Scientist: How does a small helical binder cover a surface where aromatic rings and aliphatic side chains lie beside charged groups? That is the problem posed by this antitoxin VbhA domain-containing protein from Hymenobacter.

The target sequence is MPKSYFTAFPSDLPPDELTARRQRQRYAEWGLSVATMGGTPPAPAVIENLQAYINGEVQIEDLARMGADDPVPSPAYLATLSRHRLKQH

The starting minibinder, 94 residues long, is SKEIMKFLREEMKGIKERFPSPEFQEVLKKLQKILEAYVKGEIKTPEEAQEELEKAFIEFFKKYPNVSRQDFILASVKIVELLGDLAALKKAAQ

This is the structural model for those sequences.
């Protein structure tokens, strides 16, 4: 697997949020590694959506509902989705 | 243990509803059995369970190479996330 498709974490994250983002990134990287074993690179939209998942802005279920070919939703829409799912962790 | 198994079955029901194709239903049944074996202690560690999930997904993709790659990625991320949740719940039940 390449070193990283994902952006560096902000330096001022609380420790619990940093730990949670690291864990979600490990899950996202595992799913990508399983799916790209034939050498096909991941689509950019998938990477953007997984970045939002890592950041805690969406859940995987939200991404599946939006469809894989859809453009990345606006930041305002993603923030709204994040508010609705904060209790599920 | 009993509550963890109920949680797993409810989560798997939701996942199966999101990926309704017969091909995905086939692999999701196999993945559920692996996760149940982990909850029951027949598979001892989350690392061993993750290896079994990986084997099942690889076999599935080789059998059905035309499945949606994006759905496959999302399903695999959700399943390993569920394994992580189960591991945390089992640890908390000590």
């Amino acid at each position: 697997m390449p070193k990283s498709y994902f952006t560096a974490f902000p330096s001022d994250l609380p420790p619990d949020e940093l730990t949670a983002r690291r864990q979600r990134q490990r899950y996202a990287e595992w799913g990508l590694s399983v799916a790209t074993m034939g050498g096909t690179p991941p689509a950019p939209a998938v990477i953007e959506n997984l970045q939002a998942y890592i950041n805690g802005e969406v859940q995987i279920e939200d991404l599946a509902r939006m469809g894989a070919d859809d453009p990345v939703p606006s930041p305002a829409y993603l923030a709204t989705l994040s508010r609705h799912r904060l209790k599920q962790h | 243990s009993k509550e963890i198994m109920k949680f797993l079955r409810e989560e798997m029901k939701g996942i199966k509803e999101r990926f309704p194709s017969p091909e995905f239903q086939e692999v999701l049944k196999k993945l559920q059995k692996i996760l149940e074996a982990y909850v029951k202690g027949e598979i001892k560690t989350p690392e061993e369970a993750q290896e079994e999930l990986e084997k099942a997904f690889i076999e599935f993709f080789k059998k059905y190479p035309n499945v949606s790659r994006q759905d496959f990625i999302l399903a695999s991320v959700k399943i390993v996330e569920l394994l992580g949740d189960l591991a945390a719940l089992k640890k908390a039940a000590q």

Colleague: Its helices 3 and 4 lie against a mostly helical site. Every structure and outcome here is computed, with a predicted interface score deciding each verdict in place of an experiment.

Scientist: Each step alters the best binder so far, the current lead. What do the swaps E11G and K78Y do?

Colleague: Predicted affinity increases greatly, and both are kept. Binder K78 forms a salt bridge with target E61, whereas Y78 lays a ring against I60 and E61 as the pose shifts. Position 11 makes no lasting contact, so tyrosine is the likelier cause, though it isn't tested alone.

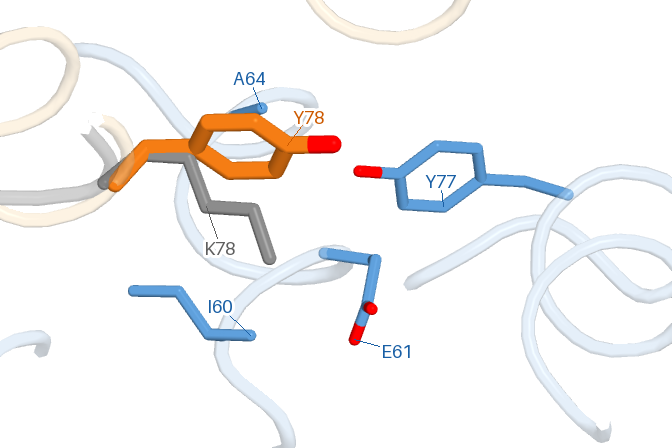
K78Y near target I60, E61, A64 and Y77, with the old binder overlaid on the new pose, the old side chain gray, the new orange and target residues blue. In every panel, a dashed line is a polar contact in that particular model; the description keeps to bonds found in a majority of the models.

Scientist: What about E10W, V77S and E81F?

Colleague: They are predicted to be very harmful, and no reliable pose emerges. In the current lead, V77 sits among target Y27, A28, L50 and Y53, while E81 hydrogen-bonds to that Y53. Serine offers less nonpolar surface and phenylalanine cannot make the bond, so either could be responsible.

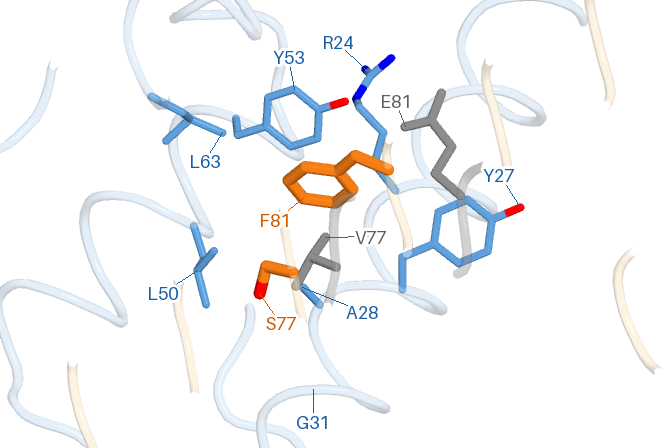
V77S and E81F near target Y27, A28, L50 and Y53.

Scientist: And D71R?

Colleague: It is predicted to be harmless, with no gain, so the current lead stays. The aspartate has no stable partner, and arginine only grazes target residues G67 to D70.

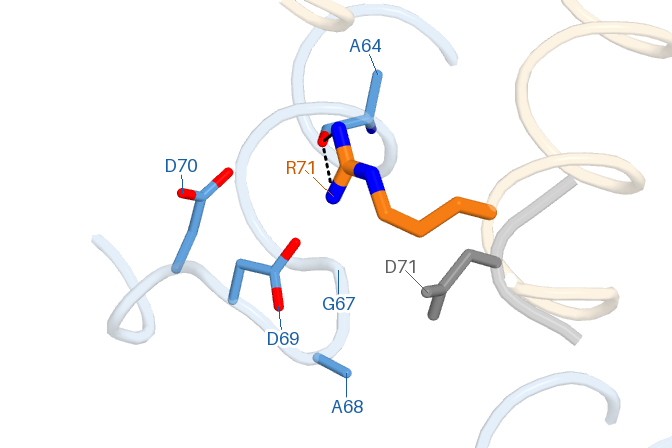
D71R beside target G67, A68, D69 and D70.

Scientist: How does V80L fare?

Colleague: Predicted affinity decreases sharply. Binder V80 rests against target Y27 and W30, and with leucine the binder cannot be placed confidently. Perhaps those rings leave no room for a longer side chain.

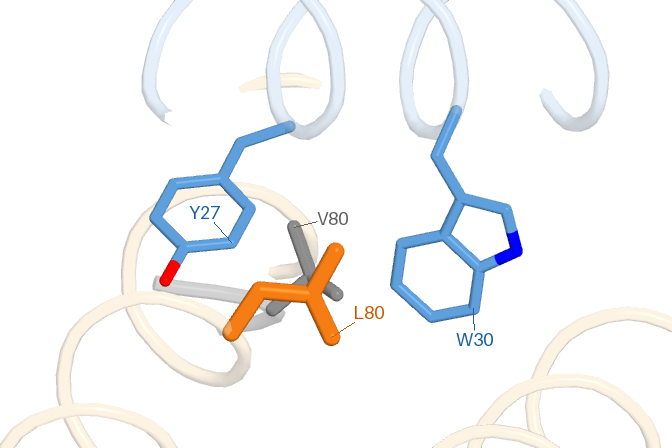
V80L beside target Y27 and W30.

Scientist: What does F19W do?

Colleague: Predicted affinity is essentially unchanged, and the swap is dropped. In this binder loop, phenylalanine skims target A64 and tryptophan meets it more fully, apparently to little effect.

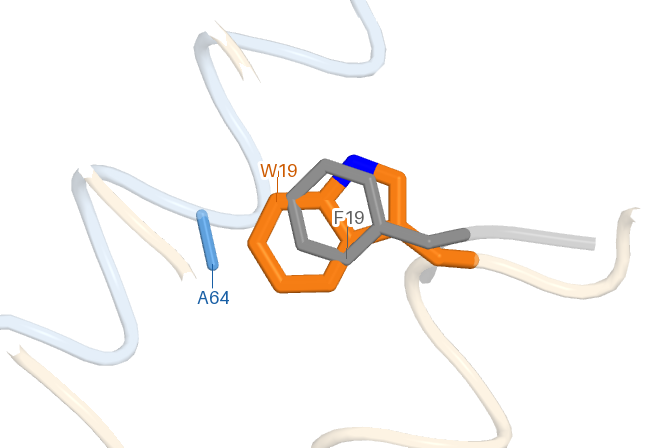
F19W beside target A64.

Scientist: Suppose F61L, D71R and L74Y come together.

Colleague: That design is superior by the score and becomes the current lead. Binder Y74 retains leucine's contacts with target V46, L50 and L63, reaches I60 and hydrogen-bonds to N49. The pose shifts, with binder R71 settling against target G67 and A68, and position 61 easing away from target A35. Tyrosine plausibly suits a greasy patch with a polar rim, but the credit is shared.

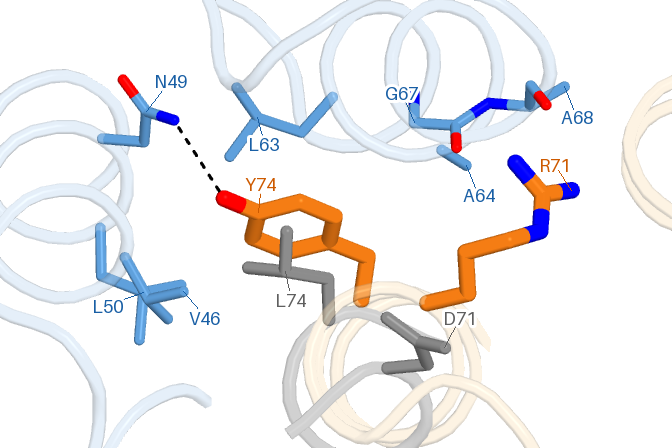
L74Y and D71R near target V46, N49, L50, L63, G67 and A68.

Scientist: What follows from R71I with E81F?

Colleague: They are expected to hurt badly. Binder I71 keeps target G67 but loses A68. Binder F81 touches target Y27 and I60 but forfeits the hydrogen bond to Y53, which nonpolar contact may not replace.

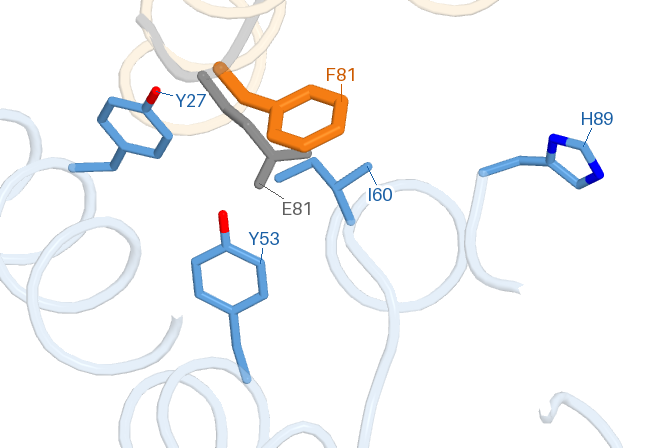
E81F near target Y27, Y53 and I60.

Scientist: And Q50E, on helix 3?

Colleague: Predicted affinity holds level, so it isn't kept. Glutamate still leans on target W30, adding a hydrogen bond to it and a salt bridge to target R26. The contacts don't explain the lack of gain.

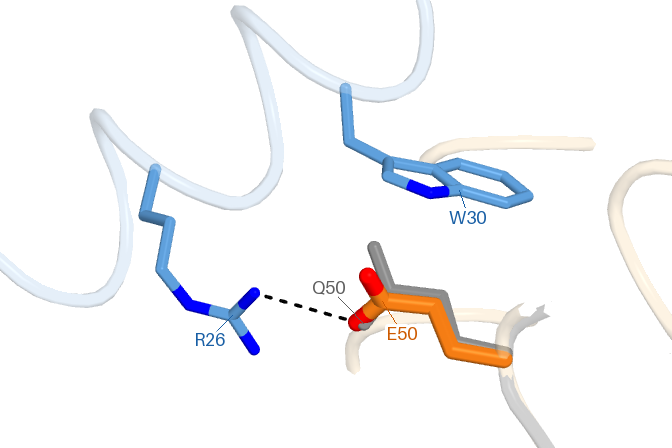
Q50E beside target R26 and W30.

Scientist: How about Q70K, R71A and Y78E?

Colleague: Together they are predicted to be harmless, and the current lead stands. Binder K70 picks up target G67 and A68, bonding to the latter's backbone, as A71 lets them go. Binder E78 stays against target I60 and E61 despite the like charge. Gains may offset losses.

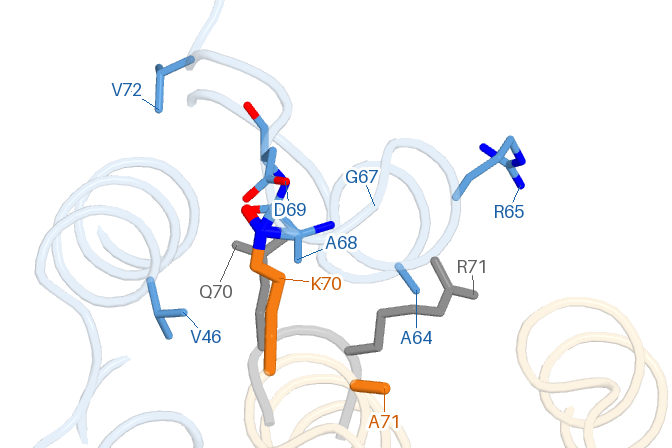
Q70K and R71A near target V46, G67 and A68.

Scientist: What happens with E54N and Y74F?

Colleague: Predicted affinity decreases greatly. Lacking the hydroxyl, binder F74 loses the bond to target N49, along with contacts to V46 and I60. Binder N54 also draws back from target W30. The hydroxyl looks valuable, but this step doesn't isolate it.

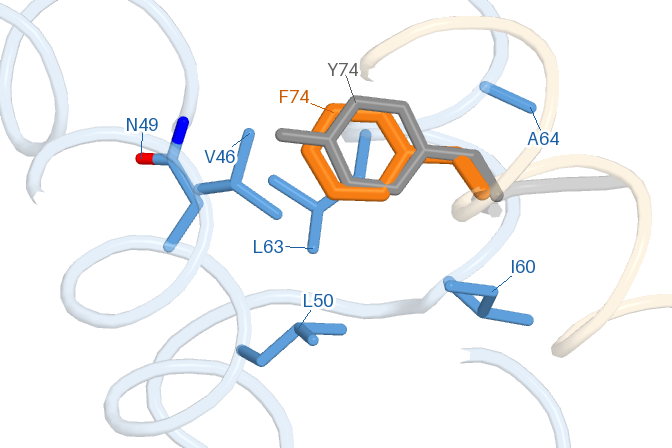
Y74F among target V46, N49, L50, I60 and L63.

Scientist: And E54R, R71A and S76I?

Colleague: They are about equal to the current lead by the score, and aren't adopted. Binder R54 still meets target W30, while A71 keeps only target A68. Isoleucine extends position 76 from target W30 to G31, V34 and A35, but binder F72 loses V34, so packing may simply be redistributed.

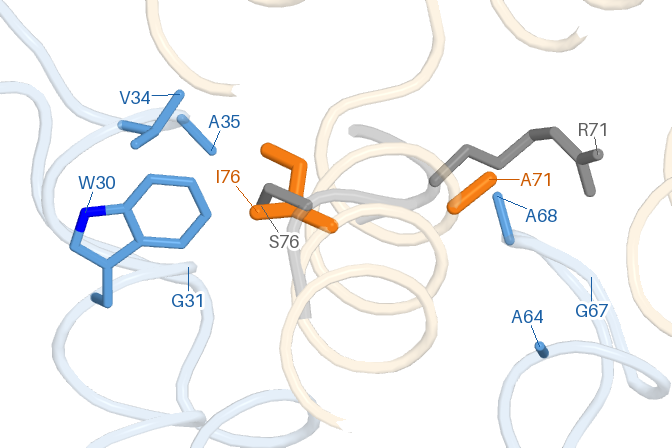
S76I and R71A near target W30, G31, V34, A35 and A68.

Scientist: What about F57L alone?

Colleague: It is predicted to be helpful and joins the current lead. Both side chains touch target W30 from helix 3. Elsewhere, binder Y78 gains target A64, while binder Y74 and S76 loosen from target I60 and W30, respectively. The smaller residue may let the helices settle better, though the contacts give no clear reason.

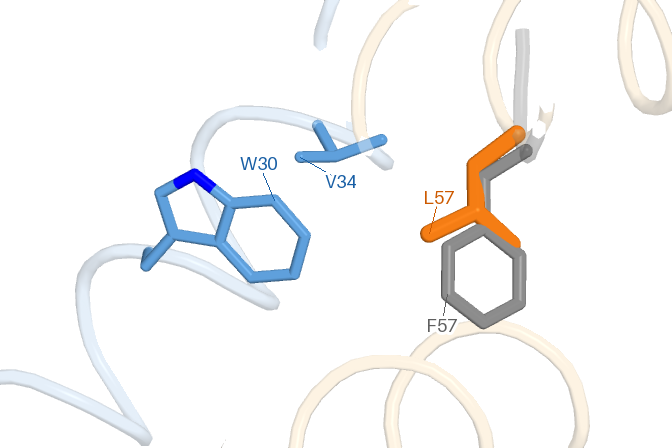
F57L beside target W30 and V34.

Scientist: How do S68A, Y78F and E81D compare?

Colleague: They are inferior by the score. Binder F78 loses target A64, and D81 lacks the hydrogen bond to target Y53, perhaps because aspartate is too short. Binder loop position 68 makes no persistent contact either way.

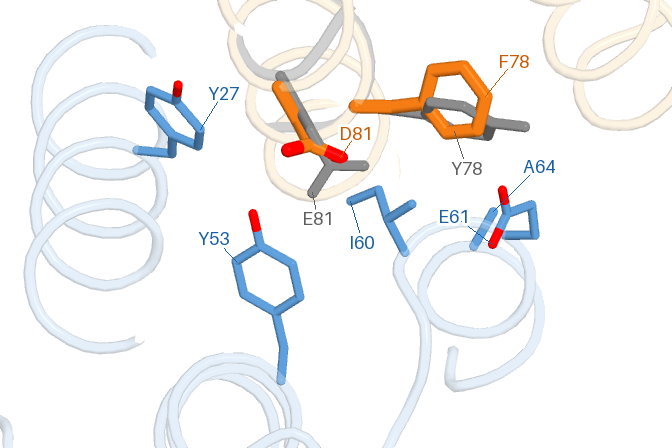
E81D and Y78F near target Y27, Y53, I60, E61 and A64.

Scientist: And S76A?

Colleague: It is expected neither to help nor to hurt, so serine stays. Serine brushes target W30 and G31, while alanine rests on W30. The hydroxyl seems dispensable.

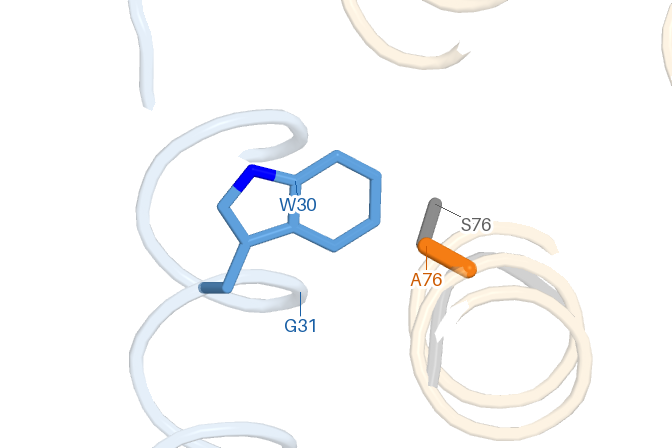
S76A beside target W30 and G31.

Scientist: What comes of F19Y with V77E?

Colleague: The pair is predicted to be very harmful. Binder E77 puts a charge among target Y27, A28, Y53 and I60, where shedding water is probably costly. The pose shifts, binder Y19 only skims target A64, and binder R18 and R71 lose their hydrogen bonds to the target backbone.

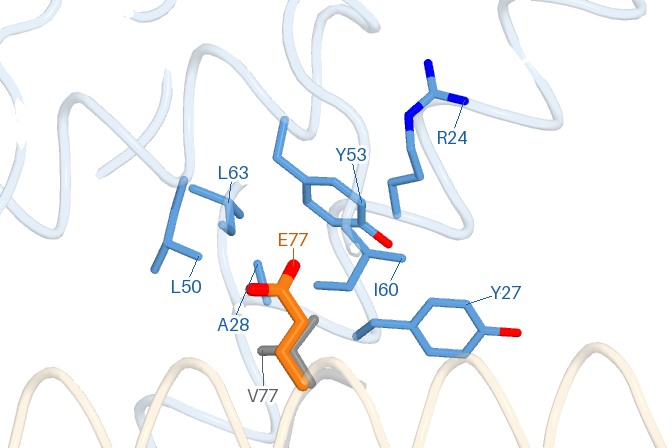
V77E among target Y27, A28, Y53 and I60.

Scientist: And L53Q with V77D?

Colleague: That design is far inferior by the score. Aspartate scarcely reaches the nonpolar patch that valine fills, and binder Q53 loses leucine's faint contact with target W30. Position 77 is the likelier culprit, though the swaps aren't separated.

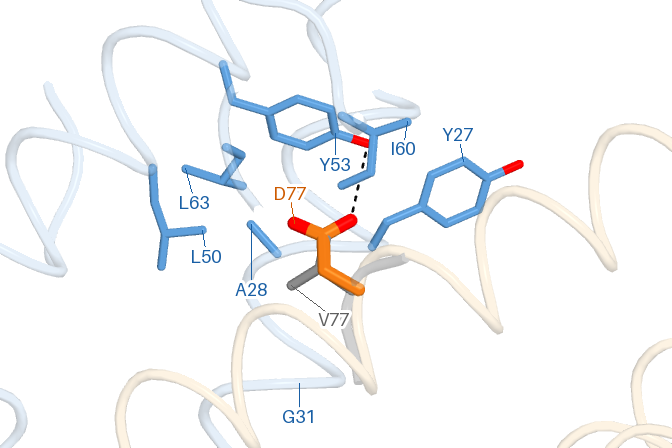
V77D near target Y27, A28, L50, Y53 and I60.

Scientist: What about Q50V, I58N and V77W?

Colleague: They are expected to hurt severely, leaving no trustworthy pose. Tryptophan may overfill valine's space, but binder Q50 and I58 normally touch target W30 and M37, so those swaps could contribute.

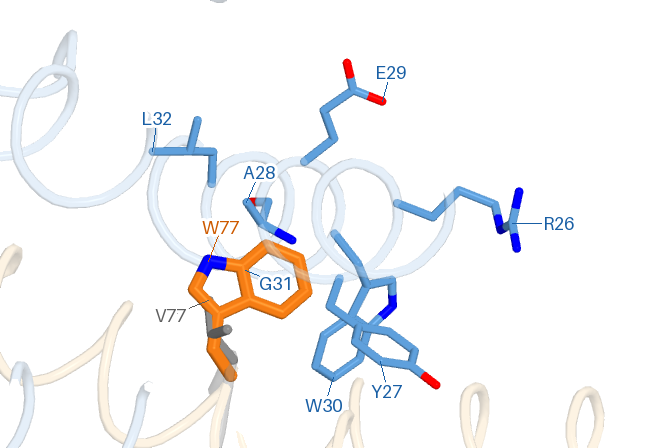
V77W overlaid on the earlier design's pose, near target Y27, A28, W30 and G31.

Scientist: How do Q70R and Y78L fare?

Colleague: Predicted affinity decreases. Binder R70 touches target V46 as glutamine does, while L78 keeps target I60 and E61 but misses A64. Binder R18 also loses its bond to the backbone of target E61. Thinner coverage of that helix may be the cause.

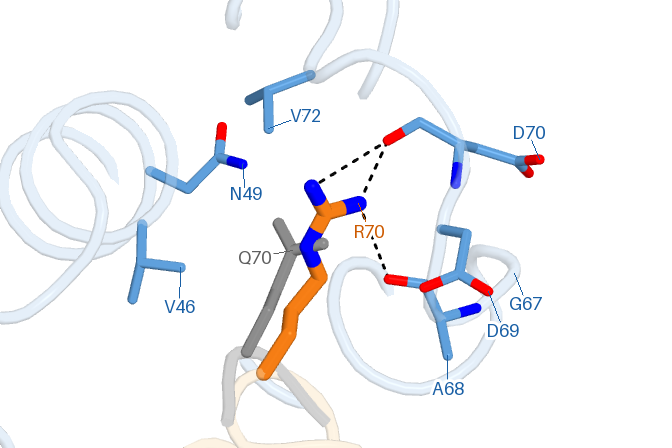
Q70R near target V46, N49, G67 and A68.

Scientist: Which design is best overall?

Colleague: The one carrying E11G, F57L, F61L, D71R, L74Y and K78Y. Its modelled interface is confident, and it is far superior to the start by the score.

Its sequence is SKEIMKFLREGMKGIKERFPSPEFQEVLKKLQKILEAYVKGEIKTPEEAQEELEKALIEFLKKYPNVSRQRFIYASVYIVELLGDLAALKKAAQ

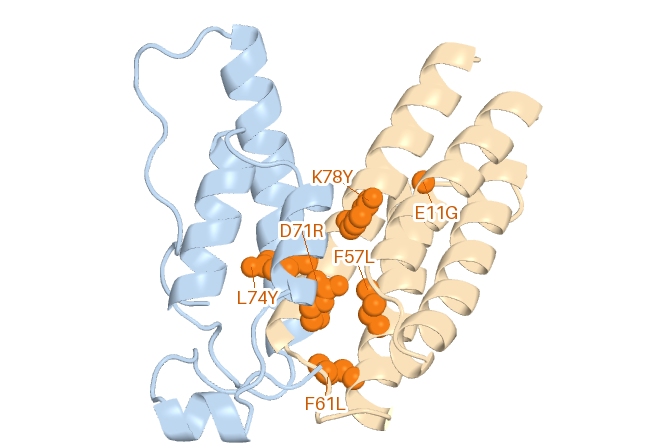
The whole final complex, with the target pale blue, the binder pale orange and side chains that differ from the start as orange spheres.

Scientist: So what does this target want from a binder?

Colleague: The predictions favor a helix 4 with compact valines at 77 and 80, against target Y27 and its nonpolar neighbors. Around them they favor Y74 bonding to target N49, E81 reaching target Y53, and Y78 covering target I60, E61 and A64, although glutamate at 78 passes in one combination. On helix 3, they prefer leucine to phenylalanine at 57, beside target W30. Binder positions 19, 50, 71 and 76 tolerate some variation, and extra contacts there need not help.

They disfavor leucine at 80. On evidence from combined swaps, they also disfavor polar, charged or bulky residues at 77, and side chains that give up the hydrogen bonds at 74 and 81.